Scientist: This site on acyl carrier protein phosphodiesterase is a helical surface where small hydrophobic side chains lie among amides and charges. A nanobody has to cover the carbon without stranding the polar groups.

The target sequence is MNFLAHLHIAHHCQSSLLGNLLGDFVKGDPTEQYPQSLVQGIRLHRWVDAYTDSHPVMKAAKSLFPSQQQRFAPIALDLFWDHCLVNTWSNWHAEPLGQFLTHAQQGIAEESTSALPERFVRVNRAMWQGEWLASYAELANIRYALSKMAQRSPRMQPLAYSAQGLEDNYTELQALFAVLYPDVLEKAKRRSL

The starting nanobody is QVQLVETGGGLVQPGGSLRLSCAASGFTSRIILMGWARQVPGKGLEWVSYIFESGKILYQDSVKGRFTISRDNAKSTVYLQMNSLKPEDTAVYYCATLERDPSGNPQKLSWGQGTQVTVSS

A model of the two together, with the target as the first chain:
């Protein structure tokens, strides 16, 4: 899952929005390093990613890609799920996306009272100032984001081929999101009870 | 409201066959996905097979080669032919459909009430 999905799942579970964004930026055990609310948010983020990565629908989605593209398909799919979430937002949340994002940004700023990883502070600022999450409504912006990732790391160069797999299987992958996401929401909620 | 009616479940011996049917009605636009999931005792809900509007078909690895999904567009019906049934195939089988709204966006899944399949000697 990517940033928008993690924010939405965090809200659905009444979990820390900041903690759920920190999940990709904090290594190891967060206990004793952060307030309990952030620790629980980091743990929910990690659980969501682990649950999603092992999900049978994720395996099905990867199988739609040619074998040469499958290694980096999960990275492309994580961005693609945010694209699907933006474009079907009213199916999952009553508050309009723009209002949700405004409230989320304010809530994260209010939670940000402890020392946070420098890389998180930089990415978080760029994400909100650049309106990345709303921009994912357009598939072209997903392709652009993937191309930038592929250019910045030699290891990530094959990611450009996985971007083509999104386009070639767009309607199937869009349908698979509608299968995947309600299960992730339900299981995440049951986990936090 | 889409209504889904599953039929064809029952008790069968290992190695036997069953054919599940699911008739869809009450849809207002194109159905872009039809398929089957199952609730296995002691486990969560798992997908079995989907057929997409494009004609692409997906199977779970454990059923590939034994199960065949098909649809009859004239009847708005999806079928699951289940051959070489094993005790681990015992589950409640649910039909699922995904409809596209008039703006072209996928809606939430619609589910049937389920049909029991029991494989036991």

Colleague: The structures and binding effects are all computed rather than measured, so they may be mistaken. Numbering is sequential along each chain, not by an antibody scheme. Each mutant edits the incumbent, the best binder so far, and is compared with it.

Scientist: If K56F in CDR2 were adopted, would it be worth keeping?

Colleague: No, predicted binding declines sharply. The lysine hydrogen-bonds to target N169 and lies against target E172, forming a salt bridge. Phenylalanine can make neither polar link and meets target A60 instead. The pose shifts, also breaking the salt bridge from binder D61 to target K59. I infer that the lysine helps orient the binder.

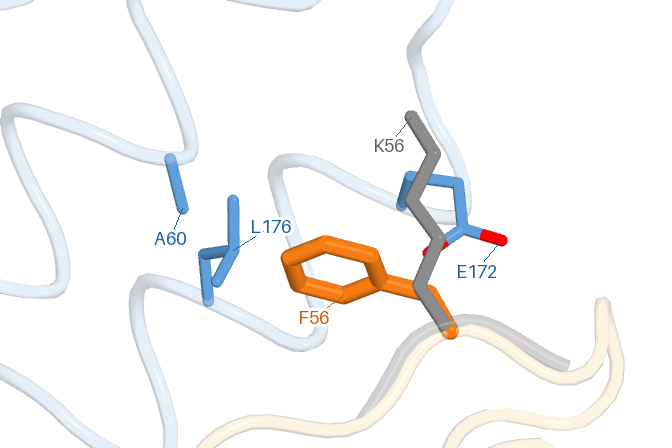
K56F near target A60, E172 and L176, with the old binder laid onto the new pose, the old side chain gray, the new orange and target residues blue. Throughout, dashed lines are the polar contacts of just the one model drawn; the text goes by what most predictions agree on, which may be fewer bonds.

Scientist: Is L33I in CDR1 an upgrade over the incumbent?

Colleague: No, it's a predicted downgrade. Both isomers touch target A175, but binder F52 loses that alanine, and binder P106 loses its backbone hydrogen bond to target N91. Branching nearer the backbone may disturb the surrounding fit.

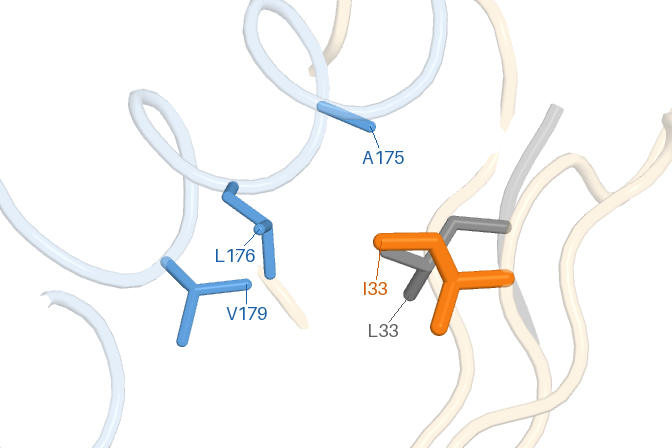
L33I beside target A175, L176 and V179.

Scientist: Should I expect L109D in CDR3 to leave binding intact, or change it?

Colleague: Expect a change for the worse. Leucine rests against target V179, which aspartate hardly reaches. The binder's D61 salt bridge and P106 hydrogen bond also disappear. A short, charged side chain is probably a poor partner for valine.

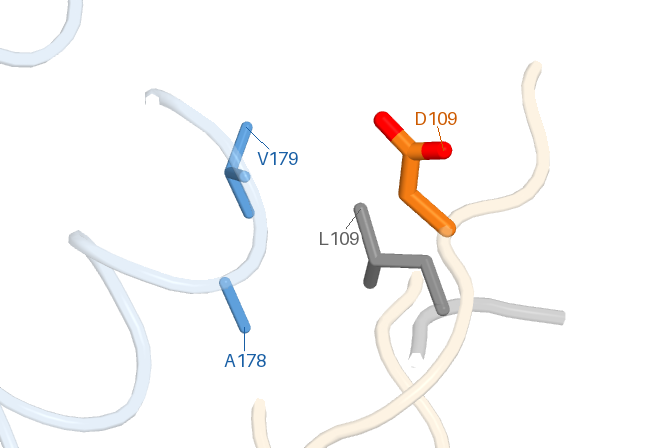
L109D beside target A178 and V179.

Scientist: Is complex formation favoured or disfavoured by L109F?

Colleague: Disfavoured, in the prediction. The ring keeps leucine's contact with target V179, and binder W47 and Y50 gain contacts, but binder L33 leaves target A175 and the D61 salt bridge breaks. Hydrophobicity alone seems insufficient here, so shape probably matters too.

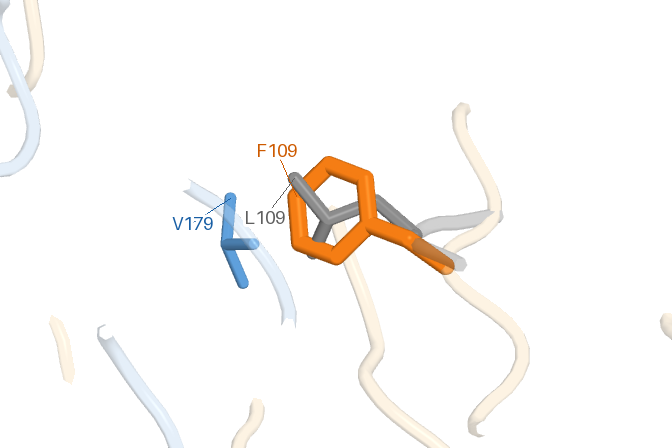
L109F near target V179, with the old binder laid onto the new pose.

Scientist: Would F52W in CDR2 be worth keeping?

Colleague: No, modelled binding declines. Phenylalanine covers target E172, A175 and L176. Tryptophan adds a hydrogen bond to the E172 backbone but gives up A175, while binder N105 gains one to target Q174. The new bonds apparently don't compensate for the altered packing.

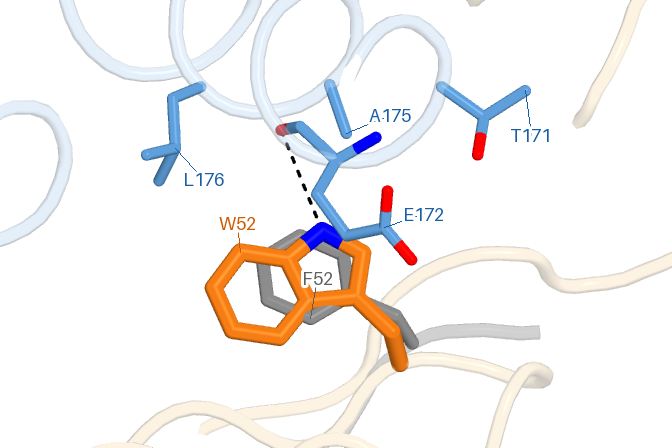
F52W among target T171, E172, A175 and L176.

Scientist: Is L58D in CDR2 an upgrade?

Colleague: No, it's predicted to be a sideways move, so the incumbent stays. Leucine touches target A60 and L64, whereas aspartate keeps only A60. That suggests the L64 contact contributes little.

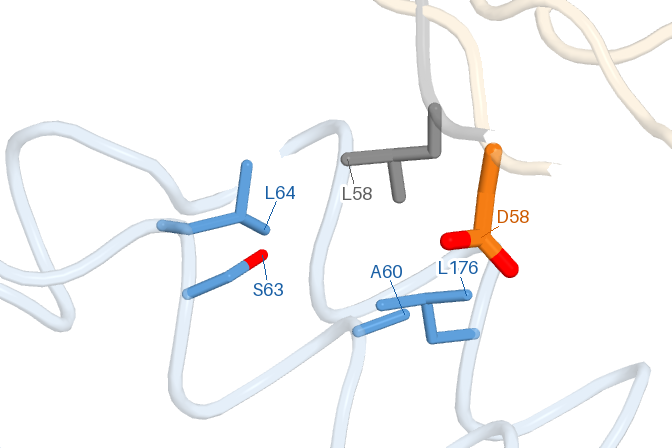
L58D near target A60, S63, L64 and L176.

Scientist: Does Y50R in CDR2 leave binding intact, or change it?

Colleague: It changes predicted binding greatly, for the worse. Tyrosine lies against target L176, while the arginine mutant has no reliable placement, so its contacts can't be read. A flexible cation may be a poor substitute for a ring next to leucine.

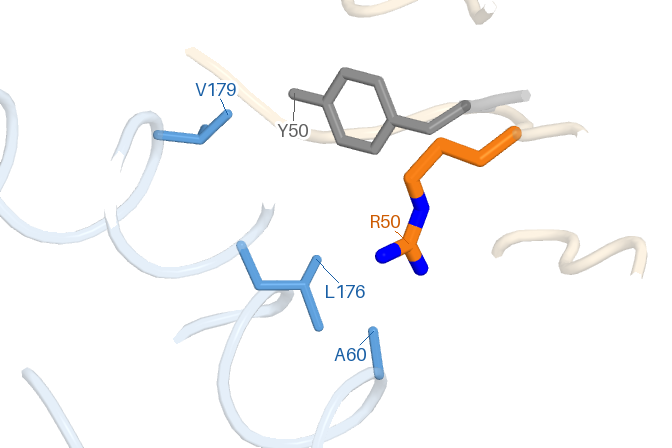
Y50R near target A60, L176 and V179.

Scientist: Does L33V favour or disfavour the complex?

Colleague: It strongly disfavours the computed complex. Valine is a carbon shorter than leucine and only grazes target A175. Since alanine projects so little, the binder probably has to supply the reach.

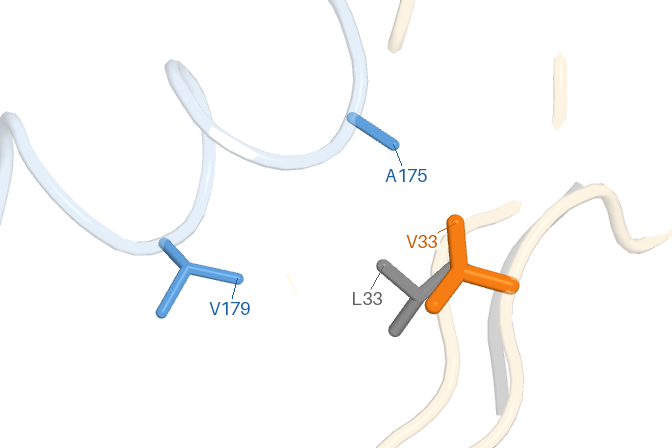
L33V beside target A175 and V179.

Scientist: If F52Y were adopted, would it be worth keeping?

Colleague: No, predicted binding falls steeply. Phenylalanine's fit against target E172, A175 and L176 gives way to an uncertain pose. The added hydroxyl might be hard to accommodate, but there are no dependable contacts to confirm that.

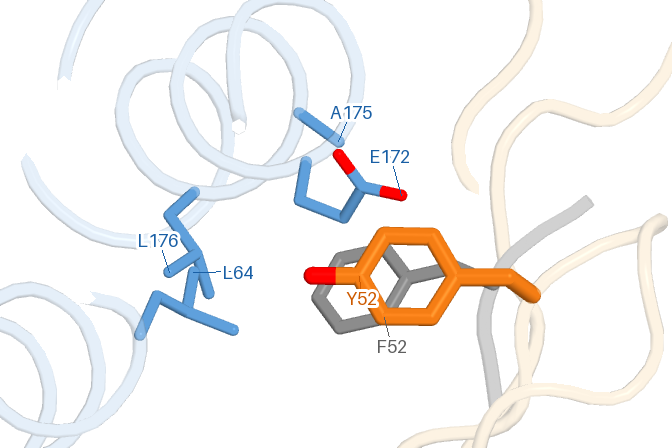
F52Y laid onto the earlier design's pose, near target L64, E172, A175 and L176.

Scientist: Is S54A in CDR2 an upgrade?

Colleague: No, it's a modelled downgrade. Serine hydrogen-bonds to target E172, and alanine, lacking the hydroxyl, scarcely meets it. That small donor appears useful beside the carboxylate.

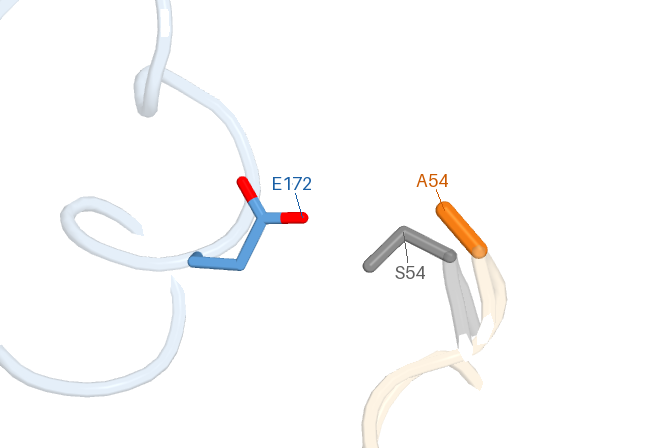
S54A beside target E172.

Scientist: Should I expect P106M in CDR3 to change binding?

Colleague: Yes, for the worse, by prediction. Proline touches target Q174, and its backbone hydrogen-bonds to target N91. Methionine keeps neither interaction, although binder Y50 now reaches target A60 and binder Q107 reaches target A178. The long, flexible side chain may let the loop settle differently.

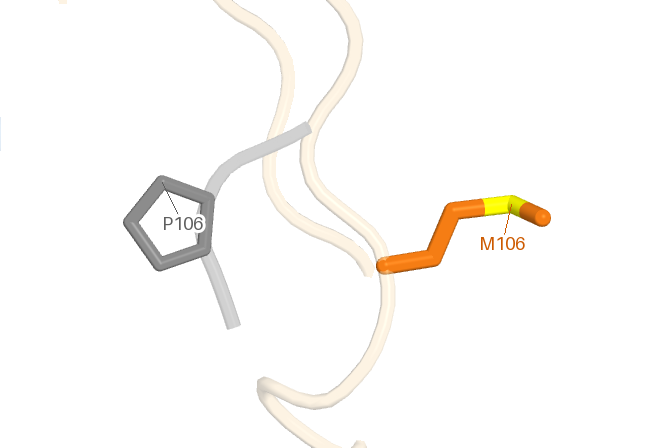
P106M with the old binder laid onto the new pose and no target residue close enough to draw.

Scientist: Is complex formation favoured or disfavoured by L98I in CDR3?

Colleague: Favoured, in the model, and this mutant becomes the incumbent. Leucine contacts target A175 and A178. Isoleucine retains only A175, while binder P106 gains target T88. Branching near the backbone may adjust the loop, but the contacts don't clearly explain the gain.

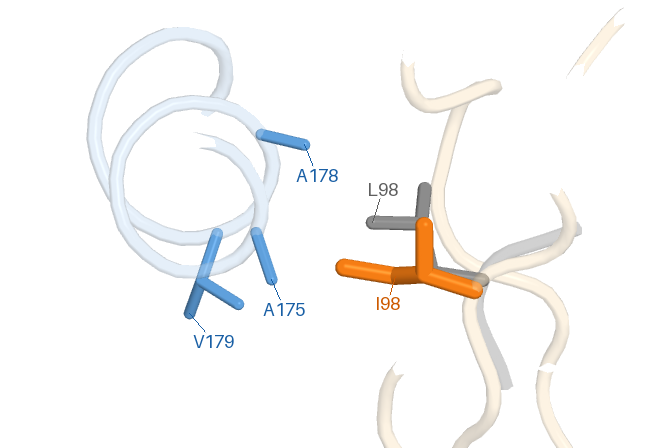
L98I beside target A175, A178 and V179.

Scientist: With I98 carried forward, would L33S be worth keeping?

Colleague: No, predicted binding drops sharply. Serine all but loses leucine's contact with target A175. Binder P106 also leaves target T88, and binder K108 leaves target W92. Together with isoleucine and valine, this suggests position 33 needs leucine's reach and shape.

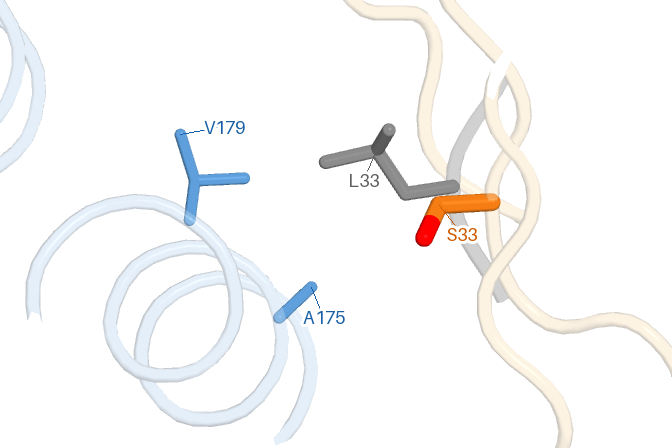
L33S beside target A175 and V179.

Scientist: Is P106V an upgrade over the incumbent?

Colleague: Yes, it's a predicted upgrade, and it joins L98I in the incumbent. Valine gives up target T88 but keeps the backbone bond to target N91 and the contact with target Q174. Binder I32 gains target T171, binder I98 gains target A178, and binder R100 hydrogen-bonds to Q174. Compact valine may seat the loop in a way methionine doesn't.

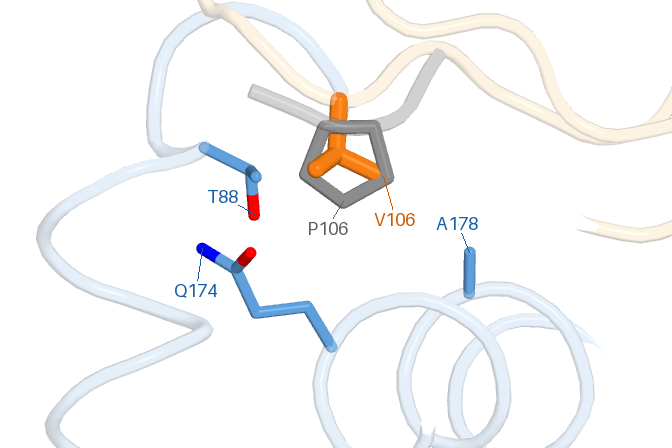
P106V near target T88, Q174 and A178.

Scientist: Should I expect K108I in CDR3 to leave binding intact, or change it?

Colleague: Expect a large change for the worse. Lysine lies along target N91 and W92, whereas isoleucine finds no lasting partner. The binder's Y50 and framework W47, both against target V179 in the incumbent, lose it, and W47 moves to target P56 and A60. Lysine's long chain may anchor this loop, though its charge could matter too.

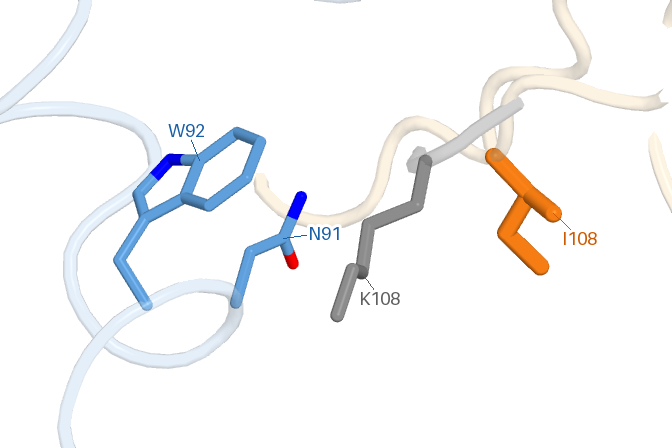
K108I beside target N91 and W92.

Scientist: Does L109K favour or disfavour complex formation?

Colleague: It's predicted to disfavour it strongly. Leucine sits against target V179, but lysine merely brushes that valine and target A178. Binder I98 loses target A175, and binder W47 again leaves V179. With aspartate also unfavourable, neither charge seems to suit this nonpolar patch.

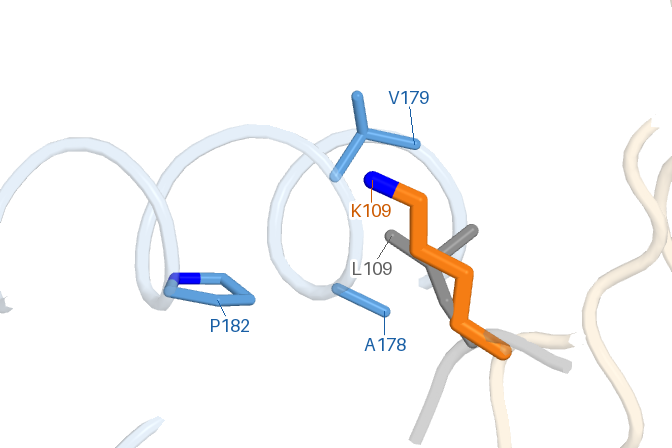
L109K near target A178, V179 and P182.

Scientist: Would F52V be worth keeping?

Colleague: Not especially. Computed binding barely changes, and the incumbent stays. However, the pose is different: valine meets target V179 instead of phenylalanine's partners, target E172, A175 and L176. The tie therefore doesn't show that valine can do the ring's job.

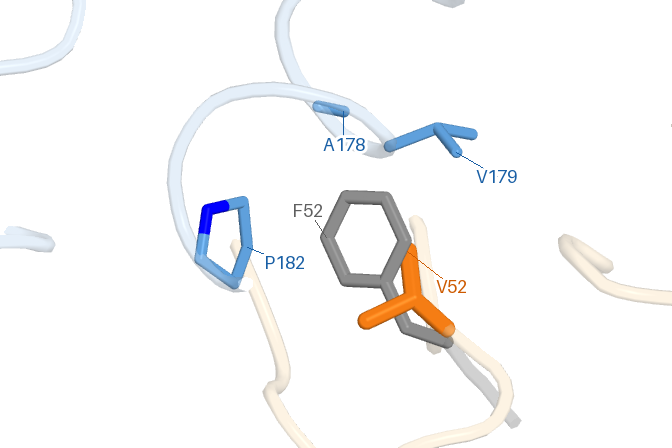
F52V near target A178, V179 and P182, with the old binder laid onto the new pose.

Scientist: Is R100Q in CDR3 an upgrade?

Colleague: No, it's a sideways move in the prediction, so arginine stays. Its hydrogen bond to target Q174 disappears, and glutamine only skims target T171 and Q174. That bond appears dispensable.

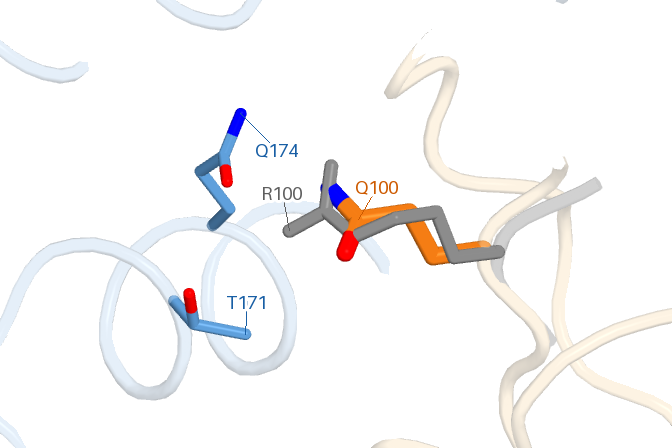
R100Q near target T171 and Q174.

Scientist: Which design comes out best overall?

Colleague: The one carrying L98I and P106V. Its predicted binding is far better than the starting nanobody's, and its interface is confidently modelled.

Its sequence is QVQLVETGGGLVQPGGSLRLSCAASGFTSRIILMGWARQVPGKGLEWVSYIFESGKILYQDSVKGRFTISRDNAKSTVYLQMNSLKPEDTAVYYCATIERDPSGNVQKLSWGQGTQVTVSS

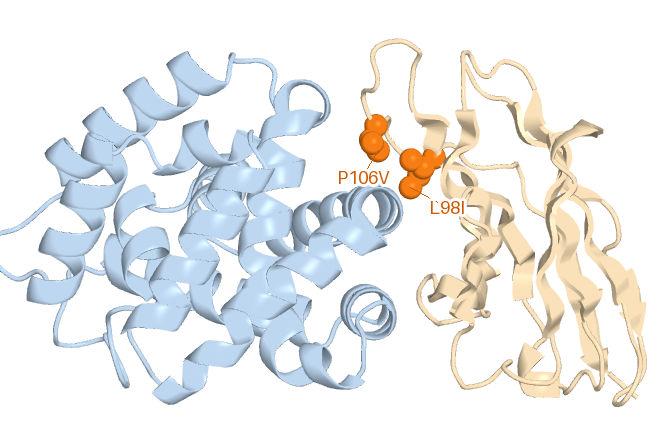
The whole final complex, with the target pale blue, the binder pale orange and the side chains changed by L98I and P106V as orange spheres.

Scientist: So what does this target want from a binder?

Colleague: The predictions favour closely fitted hydrophobic side chains over target A175, L176, A178 and V179. On the binder, that means leucine at 33 and 109, isoleucine at 98, tyrosine at 50 and, in this pose, phenylalanine at 52. Beside that patch, they favour a cation and a hydroxyl, binder K56 and S54, for target E172. Around target N91 and W92, they favour a compact valine at binder 106 with its backbone hydrogen bond intact, and a long lysine at 108.

Binder positions 58 and 100 look more tolerant, though each is judged on a single substitution. The predictions argue against charge at 50 or 109, a ring at 56 or 109, shortening or rebranching at 33, and enlarging the ring at 52. They also discourage alanine at 54, methionine at 106 and isoleucine at 108. Even isomers fare differently on this surface, so match the shape as well as the chemistry.